# Side-chain edits to a minibinder for signal peptidase I

Target, signal peptidase I from an unclassified Bacillus (possibly one domain of it): MQANQEIVFLIKSTINKKGWIDLPAIGKSMFPYIQEGDICRFIDKKPNFLKTGEVALFYNRNGQLVAHRLHKTFIYHDEQSFLFKGDSNLGFDELVSESQIIGKLEYINGRIKPTENLFSKLYCHLVLNYPILSRLFRIYLDKIKIS

Starting binder, an 86-residue minibinder: SSESERSDRAFAIGDDPEDQLEILFGIFPTLAEDPDDEESFRLKRGVVNLLLFLARRHEVPERYRRRIRRVVREYERRRRRFRRRR

Modelled complex:
Amino acid sequence: MQANQEIVFLIKSTINKKGWIDLPAIGKSMFPYIQEGDICRFIDKKPNFLKTGEVALFYNRNGQLVAHRLHKTFIYHDEQSFLFKGDSNLGFDELVSESQIIGKLEYINGRIKPTENLFSKLYCHLVLNYPILSRLFRIYLDKIKIS
Amino acid sequence: SSESERSDRAFAIGDDPEDQLEILFGIFPTLAEDPDDEESFRLKRGVVNLLLFLARRHEVPERYRRRIRRVVREYERRRRRFRRRR
Repeated sequence: MQANQEIVFLIKSTINKKGWIDLPAIGKSMFPYIQEGDICRFIDKKPNFLKTGEVALFYNRNGQLVAHRLHKTFIYHDEQSFLFKGDSNLGFDELVSESQIIGKLEYINGRIKPTENLFSKLYCHLVLNYPILSRLFRIYLDKIKIS
Repeated sequence: SSESERSDRAFAIGDDPEDQLEILFGIFPTLAEDPDDEESFRLKRGVVNLLLFLARRHEVPERYRRRIRRVVREYERRRRRFRRRR
């Protein structure tokens, strides 16, 4: 199946041309920050402008398109590497290279989700550094799936 | 299998054709409608081709087939206008 690679190409080309793209959220890994069906706007932003706590759109080594929260950047094999986590995931993603990053989340449903105010910084800190919070989100998600 | 993997990832474009369709439907309206913009028009063609490919290979719900038909009709309308302006 090569549809994933062509979809990624179309997304990259669109962002490069327009500066932004709107995509529907699929999956629950960013719950409660992003909920399924939310319309997320991603902007063309060079990876060196990403700050801890910001959400980026990237593709993983399986060719899957992912939007997760940045925890850390560091040098690995002489290249900058990015460590992301889904807000309701218990662990971190595999390392992401600069070339895999497509854009940065700017809007959810047409509204700015700021990462600069105190409440947002606290939320990001807790989600990134205290897996128990992500576990609680996961437990909640599992319960609503049953009912 | 894919349900478990989807619950662990946002925007996962795995093997689920409905997820792939939703992404493509999101892309199509963001592309420019300017008939002089050949690159955006080629991108719209790429979206249409992928939608038709997925619809041929998979059993998709009628709601998606209806949306695909709307997108194809809009693309064909613009294609005729684009060719007239050469």

## The site and the starting contacts

The starting binder meets the target along two surfaces. Its loop around F11 and I13 lies against target strand and loop residues, including L23, P24, I26 and L65, with backbone hydrogen bonds to I26, S29, L65 and A67. Its second and third helices lie against the target's N-terminal helix, where greasy residues (I7, L10, I11) sit beside charged ones (E6, K17, K18). Binder I23, L24, I27 and L31 supply hydrophobic contacts here, and binder D37 forms a salt bridge with target K17.

Both the structures and the outcomes below are computed, not measured in the laboratory. Each candidate is built on the current lead, and its edits are carried forward only if it is predicted to bind better.

## A10R and L50F

This candidate changes A10, in the binder's first loop, and L50, in its third helix. Effect on affinity, A10R with L50F: predicted to be detrimental. The lead stays as it is. A10 makes backbone hydrogen bonds to target S29 and A67, while L50 rests against target E6. Neither new side chain is placed reliably in the model, so the cause stays open. One possibility is that the long, charged arginine fits poorly where a small alanine sat, but the two edits are not separated.

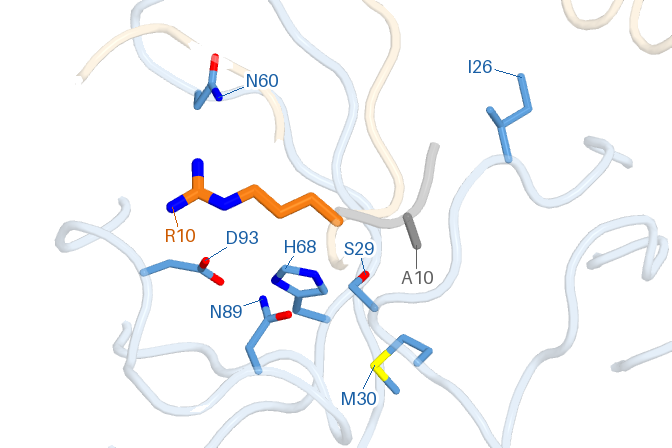
Close-up of A10R, with the old side chain in gray, the new one in orange and target residues, including S29, H68 and N89, in blue. These views use one predicted model apiece and draw its polar contacts as dashes; a bond that most other predictions lack is treated as absent in the text.

## D8E

D8 lies in the binder's short first helix. Following D8E, the modelled complex shows essentially unchanged binding, and D8 is kept. The aspartate only grazes target S29, N89 and R138; the glutamate's backbone forms a hydrogen bond to N89. Both residues are acidic and differ by little in length, which probably explains the small effect.

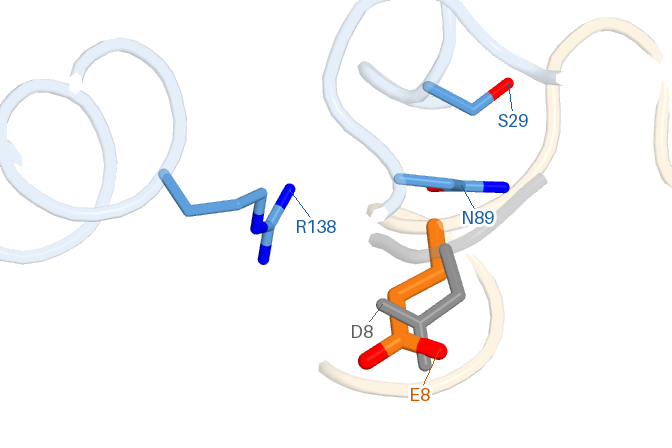
Close-up of D8E, with target residues S29, N89 and R138.

## E3I and I23M

E3 sits in the binder's flexible N-terminal stretch and I23 in its second helix. The predicted binding call for E3I with I23M is no real change, so neither is adopted. Position 3 has no steady target contact before or after. At position 23, isoleucine touches target I26, and methionine reaches L23 and P24 as well. Meanwhile, the hydrogen bonds from binder I13 and Q20 to target N4 disappear. The added hydrophobic contact and the lost polar ones may offset each other.

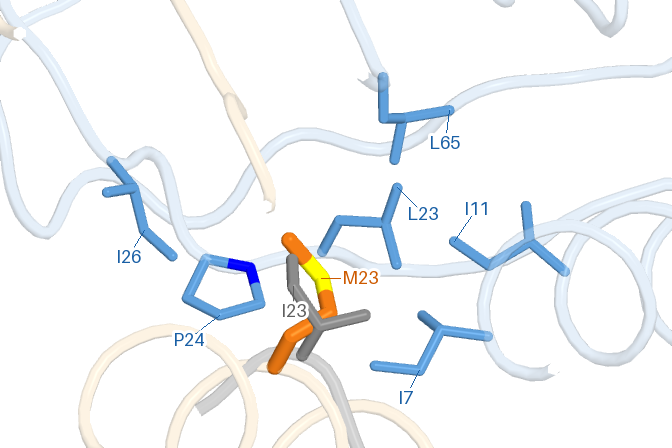
Close-up of I23M, with target residues including L23, P24 and I26.

## Q20N

Q20, in the second helix, hydrogen-bonds to target N4 and lies against I7. Affinity after Q20N is predicted to stand below that of the current lead, which keeps its glutamine. Asparagine is the same kind of side chain, one carbon shorter, and it retains both contacts. The backbone bond from binder I13 to N4 is lost, but the previous candidate loses it too without a predicted penalty. The contacts therefore do not explain this result.

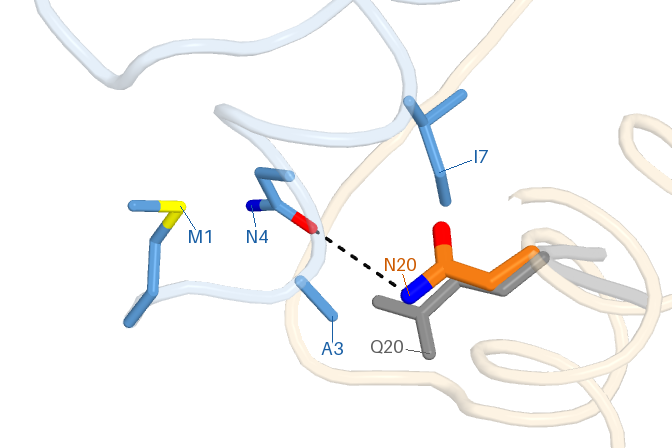
Close-up of Q20N, with target residues M1, A3, N4 and I7.

## S7E

S7 is in the first helix, at the edge of the interface. Effect on affinity, S7E: none of note expected, and the serine remains. Serine only brushes target R138. Glutamate comes near G27, K28, S29 and R138 but settles firmly on none of them. Its negative charge suits the basic residues here, yet such loose contact probably adds little.

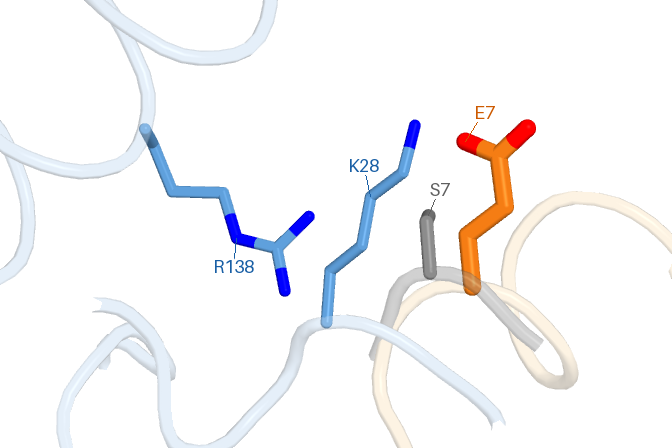
Close-up of S7E, with target residues K28 and R138.

## S7W

The same position now receives a large aromatic side chain. Following S7W, the modelled complex shows impaired binding, and the lead is unchanged. Tryptophan gains real contact with target R138 and L141, but binder T30, in the second helix, loses its contact with target W20. The bulk of the new side chain may cost more in fit than its contacts return.

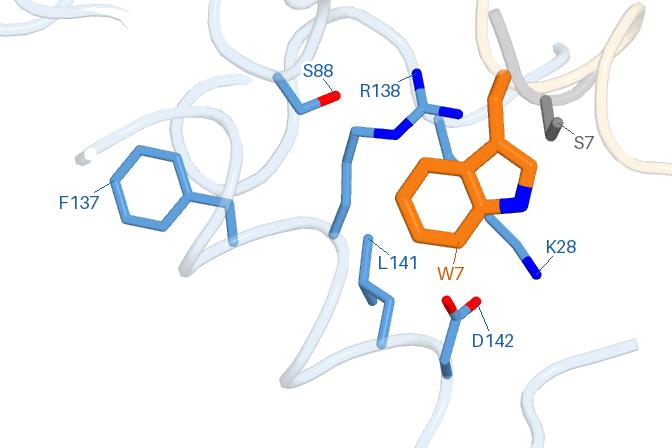
Close-up of S7W, with target residues including R138 and L141.

## E39L and S40E

E39 and S40 are neighbours at the start of the binder's third helix, and both only skim target K17. The predicted binding call for E39L with S40E is a gain, and a large one. Both edits enter the current lead. L39 now lies against K17, while E40 contacts K17 and K18 and forms a salt bridge with K18. Binder I27, T30 and V47 also gain contacts, with target I21, T14 and L10 respectively, although T30 gives up a backbone hydrogen bond to K18. An acid facing a lysine is a likely contributor, but the two edits come together and cannot be credited separately.

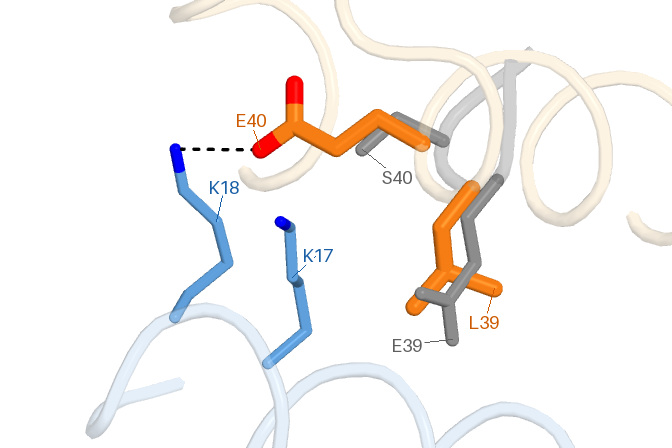
Close-up of E39L and S40E, with target residues K17 and K18.

## I27V and E33I

I27 sits in the middle of the second helix, touching target I11, T14 and I21; E33 is in a loop without steady target contact. Affinity after I27V with E33I is predicted to stand far below that of the current lead, so both edits are dropped. Valine keeps only the contact with I21. The contact between binder T30 and target T14 goes, as does the salt bridge from E40 to K18. Valine's smaller size probably leaves the hydrophobic contact less complete, though a part played by E33I is not excluded.

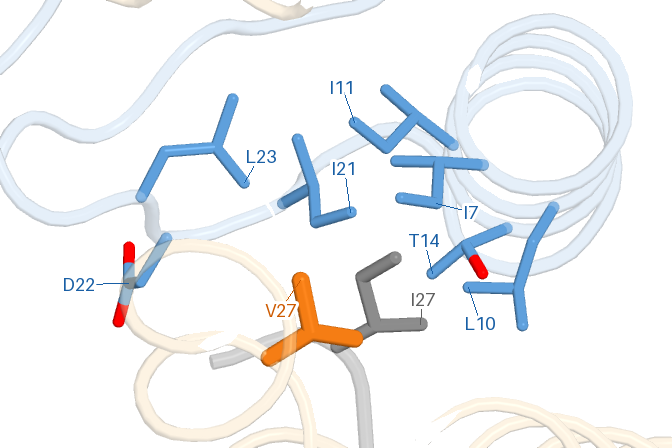
Close-up of I27V, with target residues including I11, T14 and I21.

## F53R

F53, in the third helix, rests against target M1. Effect on affinity, F53R: predicted to be beneficial. Arginine joins the current lead. It exchanges the contact with M1 for a salt bridge with target E6, and the backbone of binder G14 gains a hydrogen bond to N4. Pairing a positive charge with E6 is the likeliest reason.

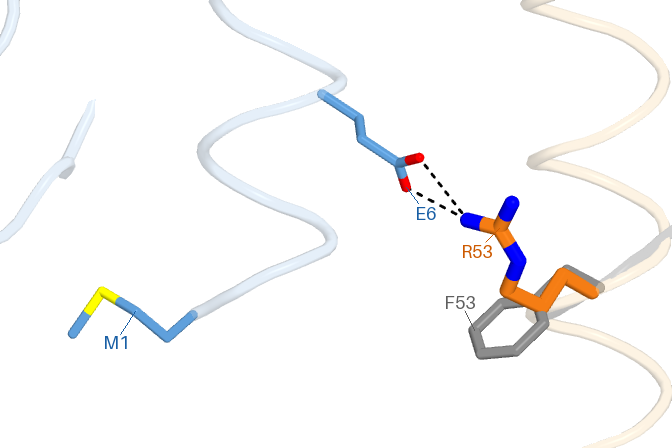
Close-up of F53R, with target residues M1 and E6.

## S7E and V47T

S7E returns on the new lead, joined by V47T in the third helix. Following S7E with V47T, the modelled complex shows impaired binding, and neither edit is kept. E7 forms a salt bridge with target K145, where S7 barely reached N89. V47 packs against target L10, whereas threonine scarcely meets it. Putting a more polar side chain against a leucine may be the weak point, but this pair alone cannot prove it.

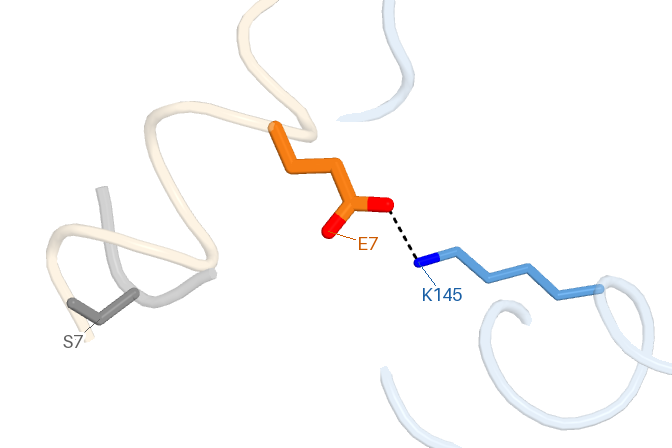
Close-up of S7E, with the old binder laid onto the new pose and target residue K145.

## A10G and I13G

Both edits trim the binder's first loop to glycine. The predicted binding call for A10G with I13G is no clear change, and the lead keeps A10 and I13. G10 gains a backbone hydrogen bond to target S29. G13 has no side chain to fill the place of isoleucine, which packs on N4, I7 and L65. Binder F11 and L50 pick up contacts with V66 and I7, which may compensate for that loss.

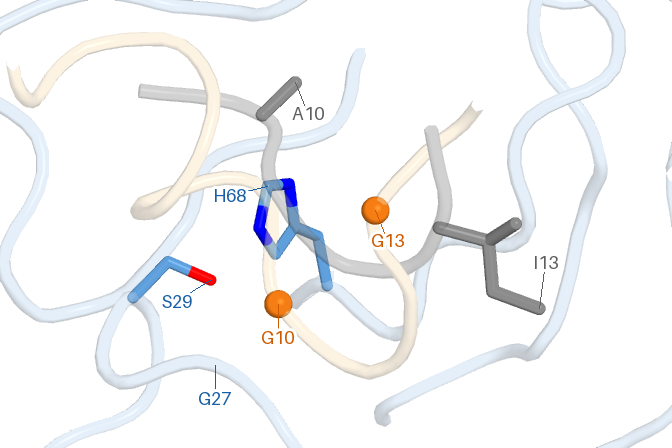
Close-up of A10G and I13G, with the old binder laid onto the new pose and target residues G27, S29 and H68.

## F11M

In the current lead, F11 only lightly touches target I26. Affinity after F11M is predicted to stand about level with that of the lead, so phenylalanine stays. Methionine packs on target A25, F42 and A67, and its backbone hydrogen-bonds to I26. Both side chains are hydrophobic, which may be why they are interchangeable, but the contacts do not explain why the additional packing brings no gain.

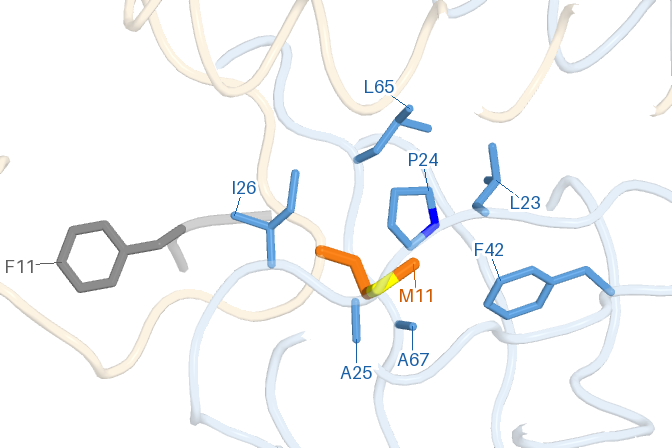
Close-up of F11M, with the old binder laid onto the new pose and target residues including A25, F42 and A67.

## R9Y and A10G

R9 and A10 adjoin in the first loop. Effect on affinity, R9Y with A10G: none of note expected, and neither edit is adopted. R9 only grazes target S29, while Y9 makes a backbone hydrogen bond to it. G10 trades faint contact with V66 and H68 for equally faint contact with I26, G27 and S29. Contacts this light probably carry little weight.

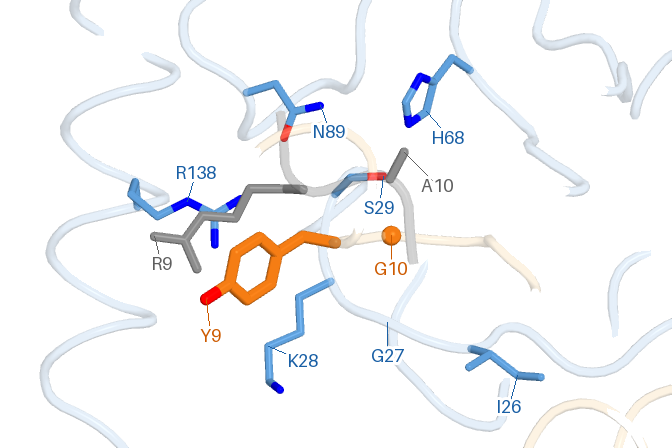
Close-up of R9Y and A10G, with target residues including S29, H68 and N89.

## T30Y

T30, in the second helix, touches target T14, K18, W20 and I21. Following T30Y, the modelled complex shows badly impaired binding, and threonine is retained. Tyrosine keeps W20, reaches D22 and makes a backbone hydrogen bond to K18, but it loses T14 and I21. Binder E40 also loses its contact and salt bridge with K18. The larger ring probably disturbs a close fit around that lysine.

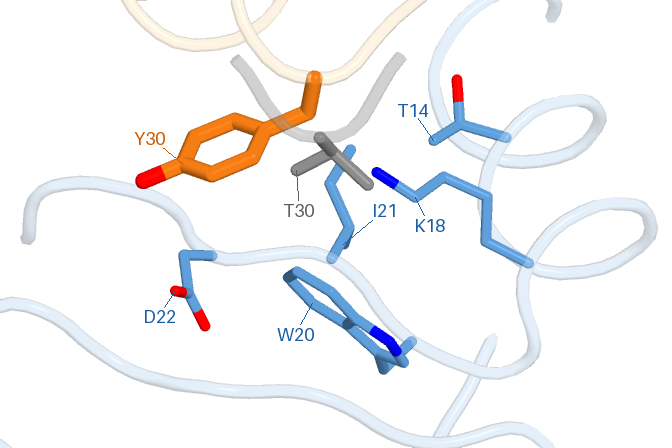
Close-up of T30Y, with target residues T14, K18, W20, I21 and D22.

## R53M

This candidate replaces the arginine introduced earlier. The predicted binding call for R53M is a loss, so R53 remains. Methionine cannot form the salt bridge with target E6 and only brushes A3; binder V47 also lets go of L10. The uncharged side chain leaves the acid unpaired by position 53, the likely reason for the decline.

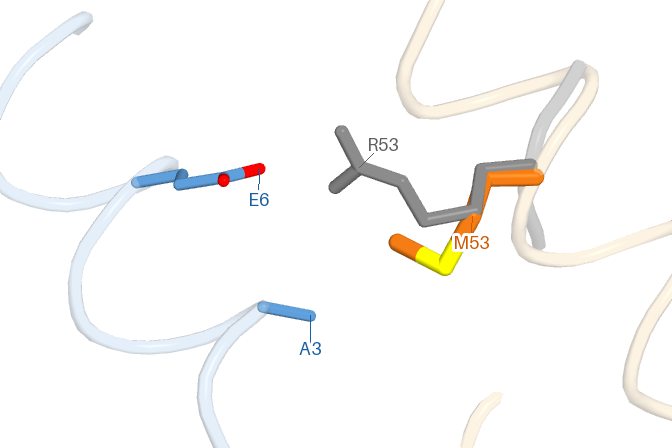
Close-up of R53M, with target residues A3 and E6.

## S7E and F11M

Two edits already seen now appear together. Affinity after S7E with F11M is predicted to stand roughly level with that of the current lead, which is left unchanged. E7 again pairs with target K145, and M11 packs on L23, P24, A25, F42 and A67. Even so, no advantage is predicted, and the contacts do not show why. Since S7E is tolerated here, V47T looks the likelier source of the earlier loss with that pair.

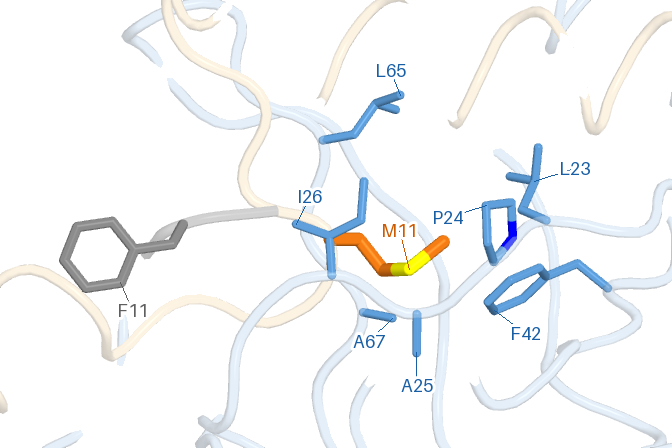
Close-up of F11M, with the old binder laid onto the new pose and target residues including L23, P24 and F42.

## The best design

The best design carries E39L, S40E and F53R, and its predicted binding is far better than that of the starting binder.

Final binder: SSESERSDRAFAIGDDPEDQLEILFGIFPTLAEDPDDELEFRLKRGVVNLLLRLARRHEVPERYRRRIRRVVREYERRRRRFRRRR

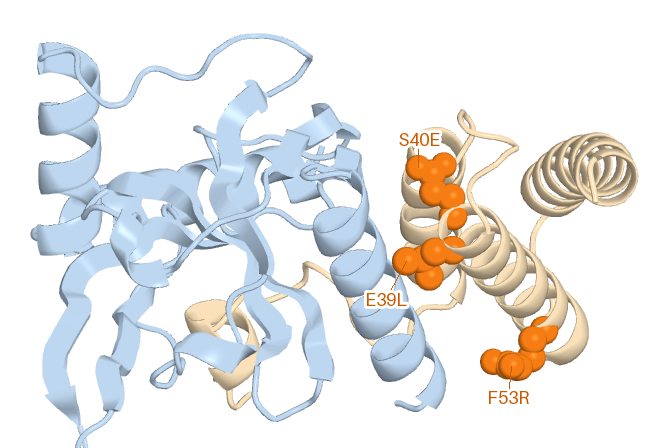
The whole final complex, with the target in pale blue, the binder in pale orange and the side chains that differ from the start as orange spheres.

## What this target wants from a binder

The predictions favor a binder whose charges answer those on the target's N-terminal helix. Position 53 gives the clearest case: arginine, facing target E6, is preferred over both phenylalanine and methionine. At positions 39 and 40, leucine and glutamate together suit K17 and K18, though their shares remain unknown. Binder D37 also pairs with K17, but it is never varied.

Between these charges, the second helix needs side chains of the right size. Threonine is favored over tyrosine at position 30, and glutamine over asparagine at 20. Isoleucine at 27 appears better than valine, with the doubt that E33I accompanies that edit. In the third helix, a hydrophobic residue at 47 seems to suit target L10, although V47T is tried only alongside S7E.

The first loop and first helix are more forgiving. Methionine does as well as phenylalanine at 11, and glycine is tolerated at 10 in two pairs, one of which also removes the side chain at 13. At position 7, glutamate brings no predicted gain, even when it reaches K145, and tryptophan is disfavored. The predictions advise against bulk at positions 7 and 30, and against giving up the charge at 53. They also caution that a new contact is not in itself an improvement: several candidates gain contacts without any predicted benefit.